The starting design is a nanobody that sits against strands and neighbouring loops of the sHSP domain of the 21.9 kDa heat shock protein from Oryza sativa subsp. japonica. All complexes here are computed models, and the binding outcomes are predictions drawn from them, not measurements.

Target: EPAAVALARCDWKETPEAHVVTVDVPGVRRGDVRVEVDEASRVLRVSGERRRAGAAEEEEGERDGVRWHRAERAAGRFWRRFRMPPGADVGRVAARLDDGVLTVTVPKVPGHRGREPRVVAID

Starting nanobody, numbered sequentially: QWQLVESGGGLVQAGGSLRLSCTASGFTVSTVWIGWYRQTAGNEREWVAIIYPSGPTSYADSVKGRFTISRDNAKNTVYLQMNSLKPEDTAVYYCAALDPFSLKRSWGQGTPVTVSS

Backbone model:
Amino acid sequence: EPAAVALARCDWKETPEAHVVTVDVPGVRRGDVRVEVDEASRVLRVSGERRRAGAAEEEEGERDGVRWHRAERAAGRFWRRFRMPPGADVGRVAARLDDGVLTVTVPKVPGHRGREPRVVAID
Amino acid sequence: QWQLVESGGGLVQAGGSLRLSCTASGFTVSTVWIGWYRQTAGNEREWVAIIYPSGPTSYADSVKGRFTISRDNAKNTVYLQMNSLKPEDTAVYYCAALDPFSLKRSWGQGTPVTVSS
């Protein structure tokens, strides 16, 4: 795992209808974020790259008259991974980016009950 | 604001067919999760069918193969085609919509369906 890769801050809530994941991606363009689903493993992956404002500012900093008093903004690649429980329909994920927040909604399979353990007979 | 109006319910003999309609106003049916539920007296509402914005559909096991949900975007309307009806399909049928991002939800008023033996 590269040292520059950061975990994006996120919330995950479950409603009767869906799992809703919200991921903070301030300053990230829609083309620089990706939502992927591995249906076999039931893993939802959010990844992307914060454009390096520092790179543009570093070019300015190489010019006369630019001084950095503080440079704390996150830059570089980021990701988060979420394993969805069996009741989540990972084939019907919806995602929208708005105001630096990515919302990913995974509907629950209607009528799904949690899997009950199978009792194995002992001879 | 968000309104859903169901129609098409009525009395039908077992083995017969009915088509329910749900016309939306205040929002576009192709942008929401929208579908059908039903309720008998004394019981909780039971999910029946749903259609997702991108087109996939899902059905409760009790209605698979007999009921079909469809959407007409030009009329902003969702349909439930109910074939091979059984007395146990007797219920009040409700249309419901949910916006997957805002979680805003709306229900219709319900349309009664009675399937006689």

In the binder's CDR3, Phe101 lies against target Ala94, Ala95, Arg96 and Thr103, Pro100 makes a backbone hydrogen bond to target Thr105, and Leu98 and Arg105 meet target Glu17. Trp33 of CDR1 covers target Ala18, Thr105 and Pro107. Tyr52 and Pro56 of CDR2 rest on target Arg92, and framework Trp47 on target Pro110. Below, residues belong to the binder unless marked as the target's.

## Round 1

The edits are Tyr52 to Arg, Phe101 to Leu and Leu103 to Tyr. Tyr52 contacts target Arg92 and Pro107, Phe101 covers the patch around target Ala95, and Leu103 grazes target Lys13, Thr15 and Val20. The calculation strongly disfavors the variant. No reliable pose emerges, possibly because two aromatic contacts are removed together.

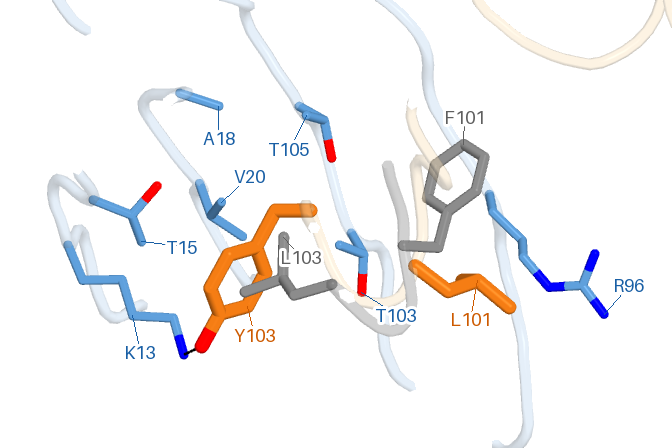
Phe101 to Leu and Leu103 to Tyr near target Val20 and Arg96, with old side chains gray, new ones orange and target residues blue. Here and below, any dashes link polar atoms that lie close in one sampled model; the discussion ignores those that don't recur across predictions.

## Round 2

Pro56 to Gly removes a ring that rests on target Arg92. Predicted binding is essentially unchanged, and the starting design remains the current lead. Glycine only brushes that arginine, suggesting that the proline contact contributes little.

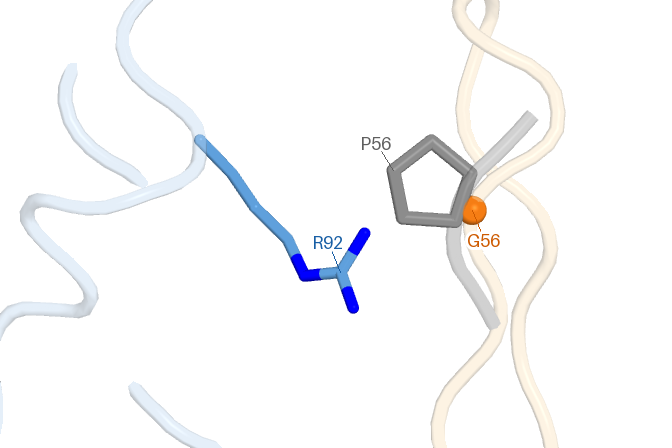
Pro56 to Gly beside target Arg92.

## Round 3

Phe101 to Met replaces the ring lying on target Ala94, Ala95, Arg96 and Thr103. The modelled interface deteriorates sharply, leaving no dependable pose. Methionine is hydrophobic but flexible, so the patch probably needs a flat, rigid partner.

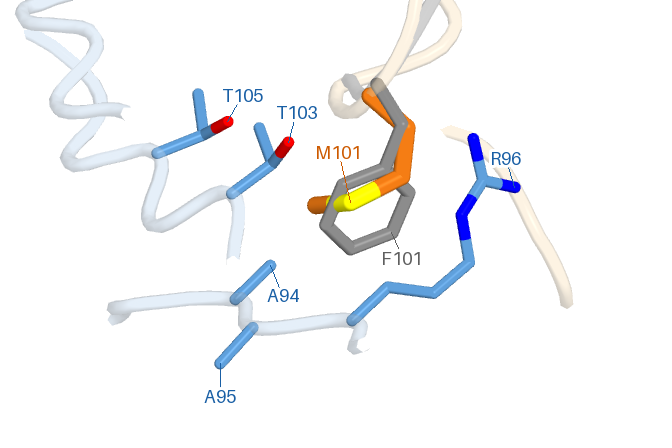
Phe101 to Met among target Ala94, Ala95, Arg96 and Thr103.

## Round 4

Arg105 to Lys alters the side chain that forms a salt bridge with target Glu17. The edit is predicted to improve binding, and the variant becomes the current lead. Lysine keeps both the packing and the salt bridge, so the contacts do not explain the gain.

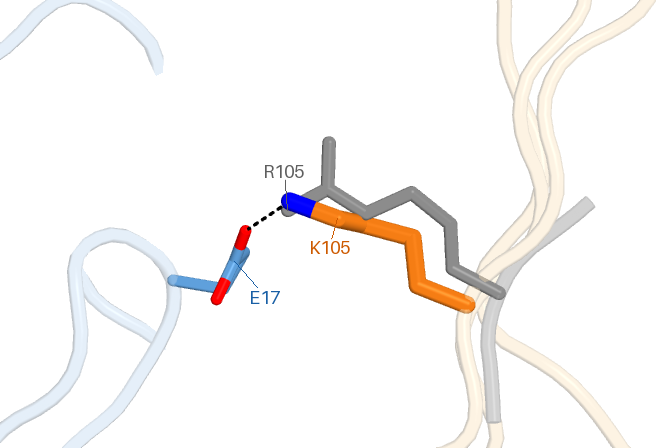
Arg105 to Lys beside target Glu17.

## Round 5

Phe101 to Arg puts a charge where the ring meets target Ala94, Ala95, Arg96 and Thr103. This is predicted to impair binding severely, and the binder cannot be placed with confidence. Loss of the ring is the likely cause, perhaps compounded by repulsion from target Arg96.

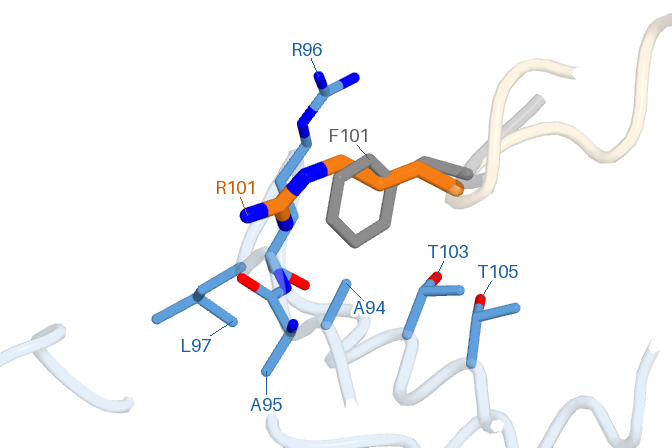
Phe101 to Arg, overlaid on the earlier design's pose, near target Ala95, Arg96 and Thr103.

## Round 6

Pro53 to Asn, Ser58 to Arg and Leu98 to Phe come together. Pro53 has no stable target contact, Ser58 grazes target Arg92, and Leu98 lies against target Glu17. The modelled interface improves greatly, and all three edits join Lys105 in the current lead.

Arg58 packs against target Asp89 and forms a salt bridge with it, despite the like charge of target Arg92 nearby. Asn53 brushes target Ala94, Phe98 keeps the contact with target Glu17, and Pro56 settles back onto target Arg92. The new charge pair is a plausible source of the gain, although no edit is tested alone.

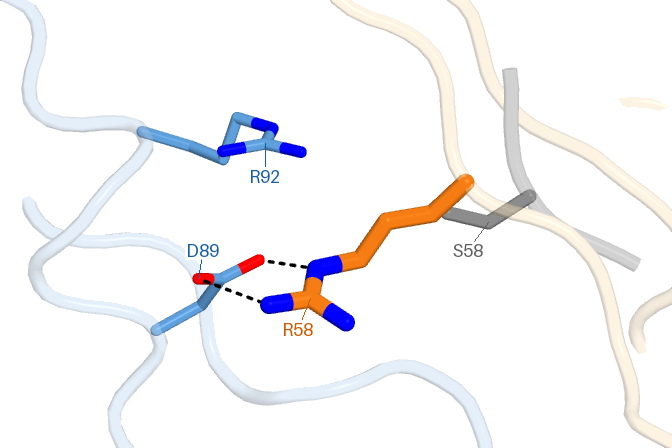
Ser58 to Arg with target Asp89 and Arg92.

## Round 7

Asn53 to Pro and Arg58 to Ser restore two starting residues, alongside Lys105 to Tyr. Asn53 lightly touches target Ala94, while Arg58 and Lys105 pair with target Asp89 and Glu17, respectively. The combination is heavily disfavored by the calculation and yields no trustworthy pose. Removing both positive partners of these acidic residues is probably responsible.

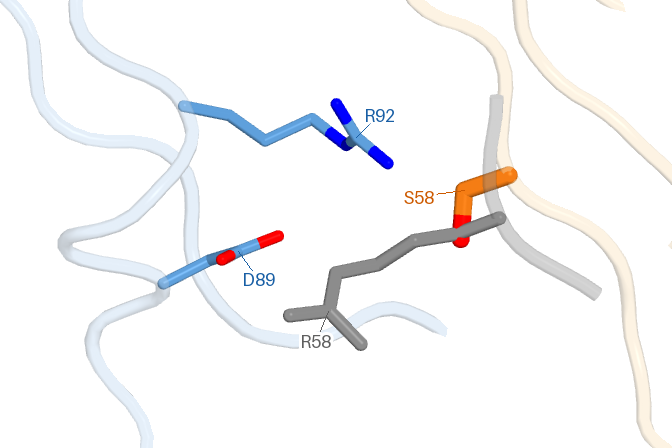
Arg58 to Ser near target Asp89 and Arg92.

## Round 8

CDR3 receives Phe98 to Arg, Pro100 to Thr and Phe101 to Asp. Phe98 contacts target Glu17, Pro100 sits on target Ala94 and Thr105, and Phe101 covers the adjoining patch. Predicted binding is greatly impaired, with no reliable placement. Aspartate is costly to bury, and losing proline may loosen the loop that hydrogen-bonds to target Thr105.

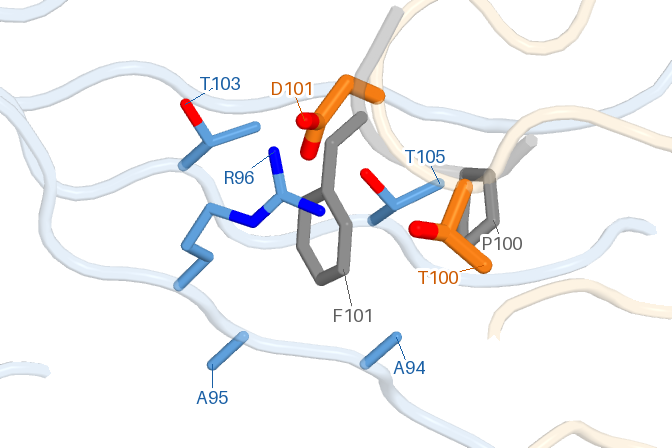
Phe101 to Asp and Pro100 to Thr, overlaid on the earlier design's pose, near target Ala94, Arg96 and Thr105.

## Round 9

The edits are Arg58 to Ala, Phe101 to Tyr and Leu103 to Val. The old residues meet the target at Asp89, the Ala95 patch and Val20, respectively. The modelled interface deteriorates markedly.

Tyr101 keeps the ring's contacts, but Ala58 makes no lasting contact, Val103 shifts to target Thr15, and Pro100 loses target Ala94. The missing salt bridge is a likely cause, though a cost from the tyrosine hydroxyl or the valine cannot be excluded.

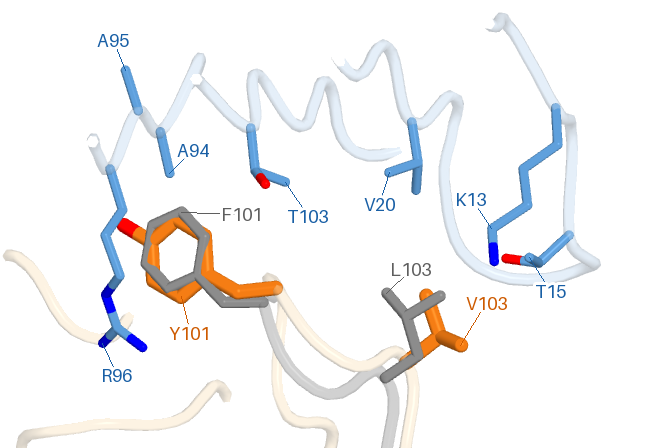
Phe101 to Tyr and Leu103 to Val near target Thr15, Val20, Ala95 and Arg96.

## Round 10

Ser30 to Gly, at a position without stable contact, accompanies Arg58 to Ser and Leu103 to Pro, which replace the partners of target Asp89 and Val20. The calculation disfavors this set by a wide margin.

Ser58 hydrogen-bonds to target Arg92, apparently a poor substitute for the salt bridge. Pro103 has no lasting contact, Pro100 leaves target Ala94, and Lys105 loses its packing against target Glu17, suggesting that the new proline also distorts CDR3.

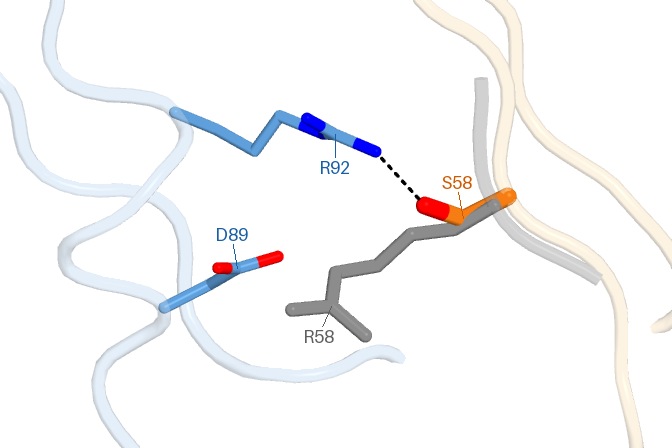
Arg58 to Ser beside target Asp89 and Arg92.

## Round 11

This round combines Thr31 to Gly, Pro56 to Ser and Leu103 to Thr. Thr31 has no stable contact, while Pro56 and Leu103 rest on target Arg92 and Val20. The calculation shows no clear preference, so the current lead is kept.

Ser56 hydrogen-bonds to target Arg92, and the binder's Thr103 skims target Lys13, Thr15 and Val20. Arg58 gains contact with target Val109 as Pro100 loses target Ala94. The edited positions seem tolerant, although small effects could cancel.

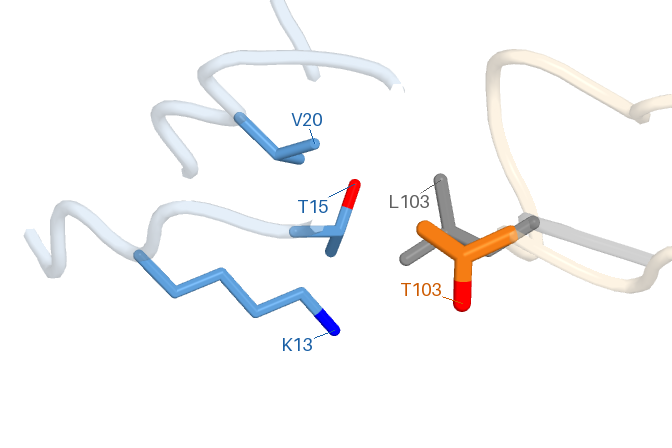
Leu103 to Thr near target Lys13, Thr15 and Val20.

## Round 12

The edits are Ile50 to Trp, Phe98 to Lys and Phe101 to Tyr. Ile50 grazes target Pro110, and the phenylalanines lie against target Glu17 and the target's Ala95 patch. Together they are predicted to impair binding greatly, and the pose becomes uncertain. The bulky tryptophan may crowd the interface, but its effect cannot be separated from the others.

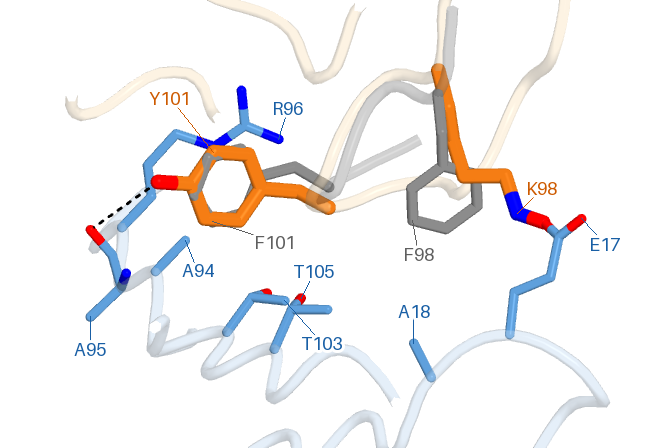
Phe101 to Tyr and Phe98 to Lys near target Glu17, Ala95 and Arg96.

## Round 13

Trp33 to Val shrinks the side chain spanning target Ala18, Thr105 and Pro107. The modelled interface deteriorates severely, and no convincing pose remains. Valine is presumably too short to bridge these residues.

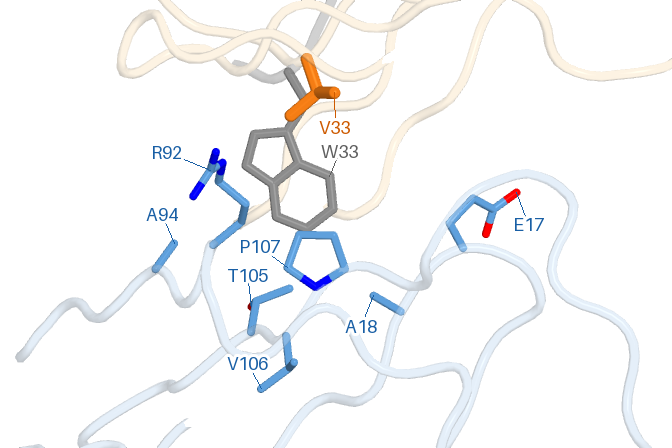
Trp33 to Val near target Ala18, Thr105 and Pro107.

## Round 14

Pro100 to Asp, Phe101 to Met and Leu103 to Ala alter residues that meet the target at Thr105, the Ala95 patch and Val20. The variant is strongly disfavored by the calculation and cannot be reliably positioned. Met101 alone is costly in round 3, so this result says little about the other two edits.

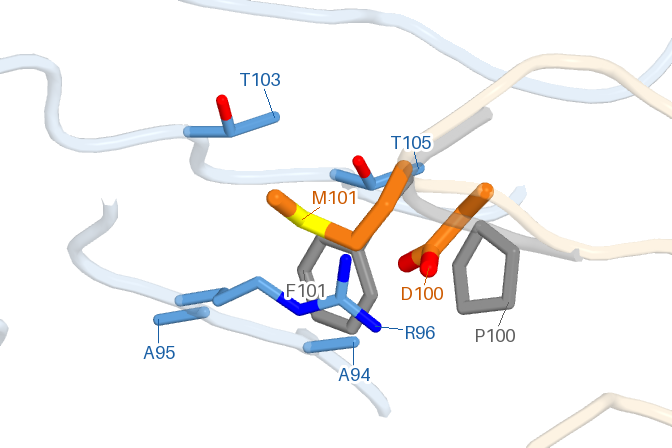
Phe101 to Met and Pro100 to Asp, overlaid on the earlier design's pose, near target Ala94, Arg96 and Thr105.

## Round 15

Trp33 to Tyr changes the aromatic group covering target Ala18, Thr105 and Pro107. A large impairment of binding is predicted. Tyrosine retains only target Pro107, suggesting that the breadth of the double ring matters beyond aromatic character.

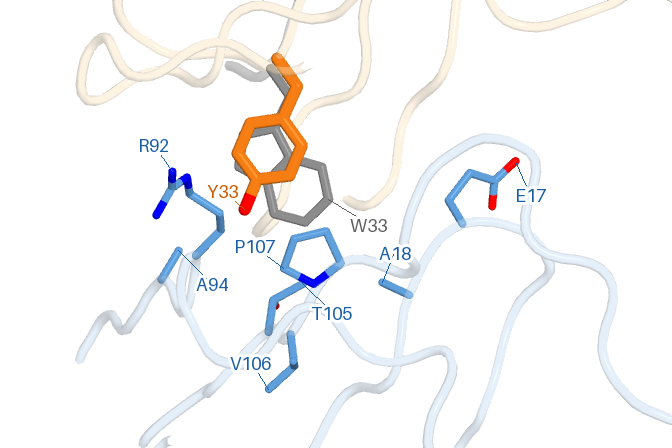
Trp33 to Tyr beside target Ala18, Thr105 and Pro107.

## Round 16

The edits are Tyr52 to Ile, Thr57 to Glu and Leu103 to Gln. Tyr52 spans target Arg92 and Pro107, Thr57 brushes that arginine, and Leu103 contacts target Val20. The modelled interface deteriorates substantially.

Ile52 keeps target Arg92 but loses target Pro107. Glu57 gains no salt bridge, Gln103 still contacts target Val20, and Pro56 trades packing for a backbone hydrogen bond to target Arg92. The shorter reach at position 52 may account for much of the loss.

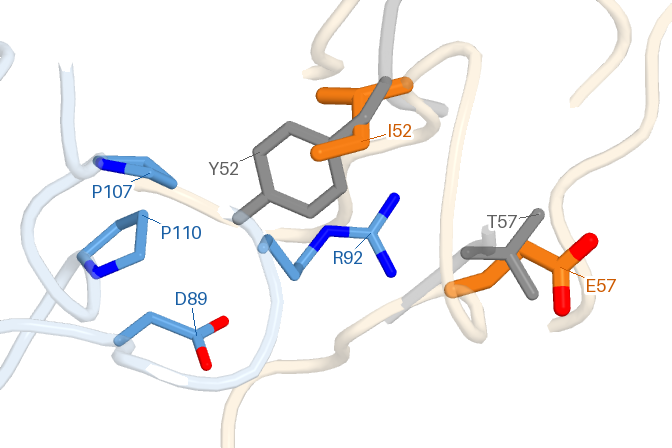
Tyr52 to Ile and Thr57 to Glu near target Asp89, Arg92 and Pro107.

## Round 17

Trp33 to Met substitutes a flexible chain for the rings on target Ala18, Thr105 and Pro107. The calculation strongly disfavors it. Methionine holds only target Pro107, and new packing of Ile50 against target Pro110 does not compensate, again pointing to a need for broad coverage.

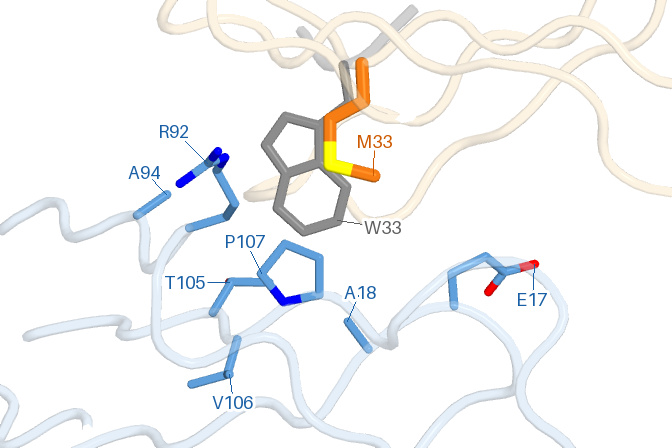
Trp33 to Met with target Ala18, Thr105 and Pro107.

## Round 18

Thr31 to Lys, Ile50 to Phe and Ser102 to Thr change two residues without stable contacts and one, Ile50, that grazes target Pro110. The set is predicted to impair binding severely. None of the new residues steadily touches the target, so the contacts do not explain the result. As in round 12, bulk at position 50 might displace neighbouring binder side chains.

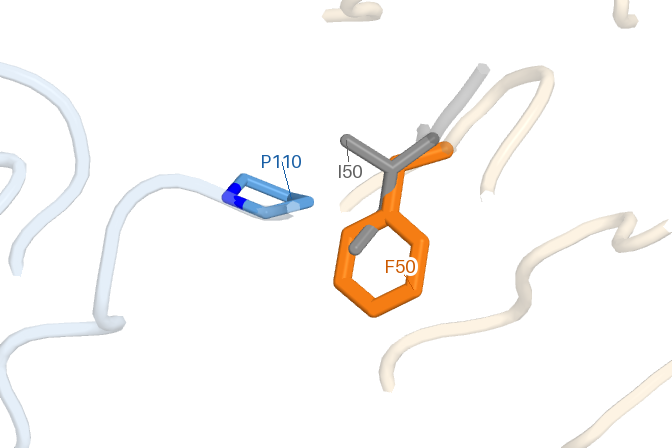
Ile50 to Phe near target Pro110.

## The resulting design

The best design overall is that of round 6, carrying Pro53 to Asn, Ser58 to Arg, Leu98 to Phe and Arg105 to Lys. It is predicted to bind far better than the start. Its interface, modelled with moderate confidence, also includes a salt bridge from framework Glu44 to target Arg113.

Final nanobody: QWQLVESGGGLVQAGGSLRLSCTASGFTVSTVWIGWYRQTAGNEREWVAIIYNSGPTRYADSVKGRFTISRDNAKNTVYLQMNSLKPEDTAVYYCAAFDPFSLKKSWGQGTPVTVSS

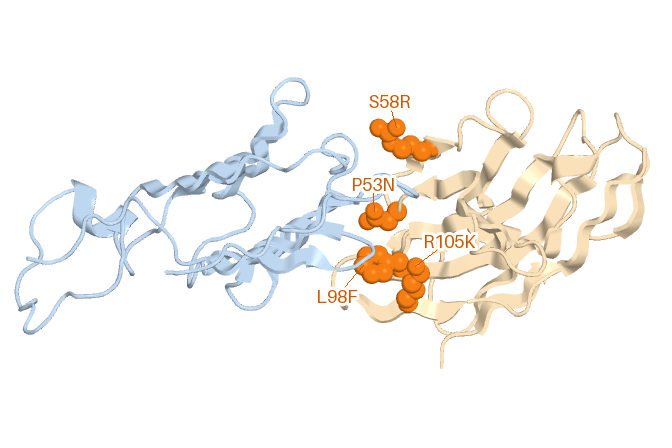
The final complex, with the target pale blue, the binder pale orange and side chains that differ from the start as orange spheres.

Against this target, the predictions favor aromatic packing flanked by positive charges. Single edits support tryptophan at 33 across target Ala18, Thr105 and Pro107, phenylalanine at 101 on the target's Ala95 patch, and lysine over arginine at 105 beside target Glu17. Combined edits suggest arginine at 58 for target Asp89, tyrosine at 52 for target Arg92 and Pro107, and, less directly, keeping Phe98 and Pro100. Positions 31, 56 and 103 accept some smaller or polar residues. The predictions disfavor smaller side chains at 33, nonaromatic ones at 101 and removal of the salt bridges, and they tentatively argue against large rings at 50 and proline at 103.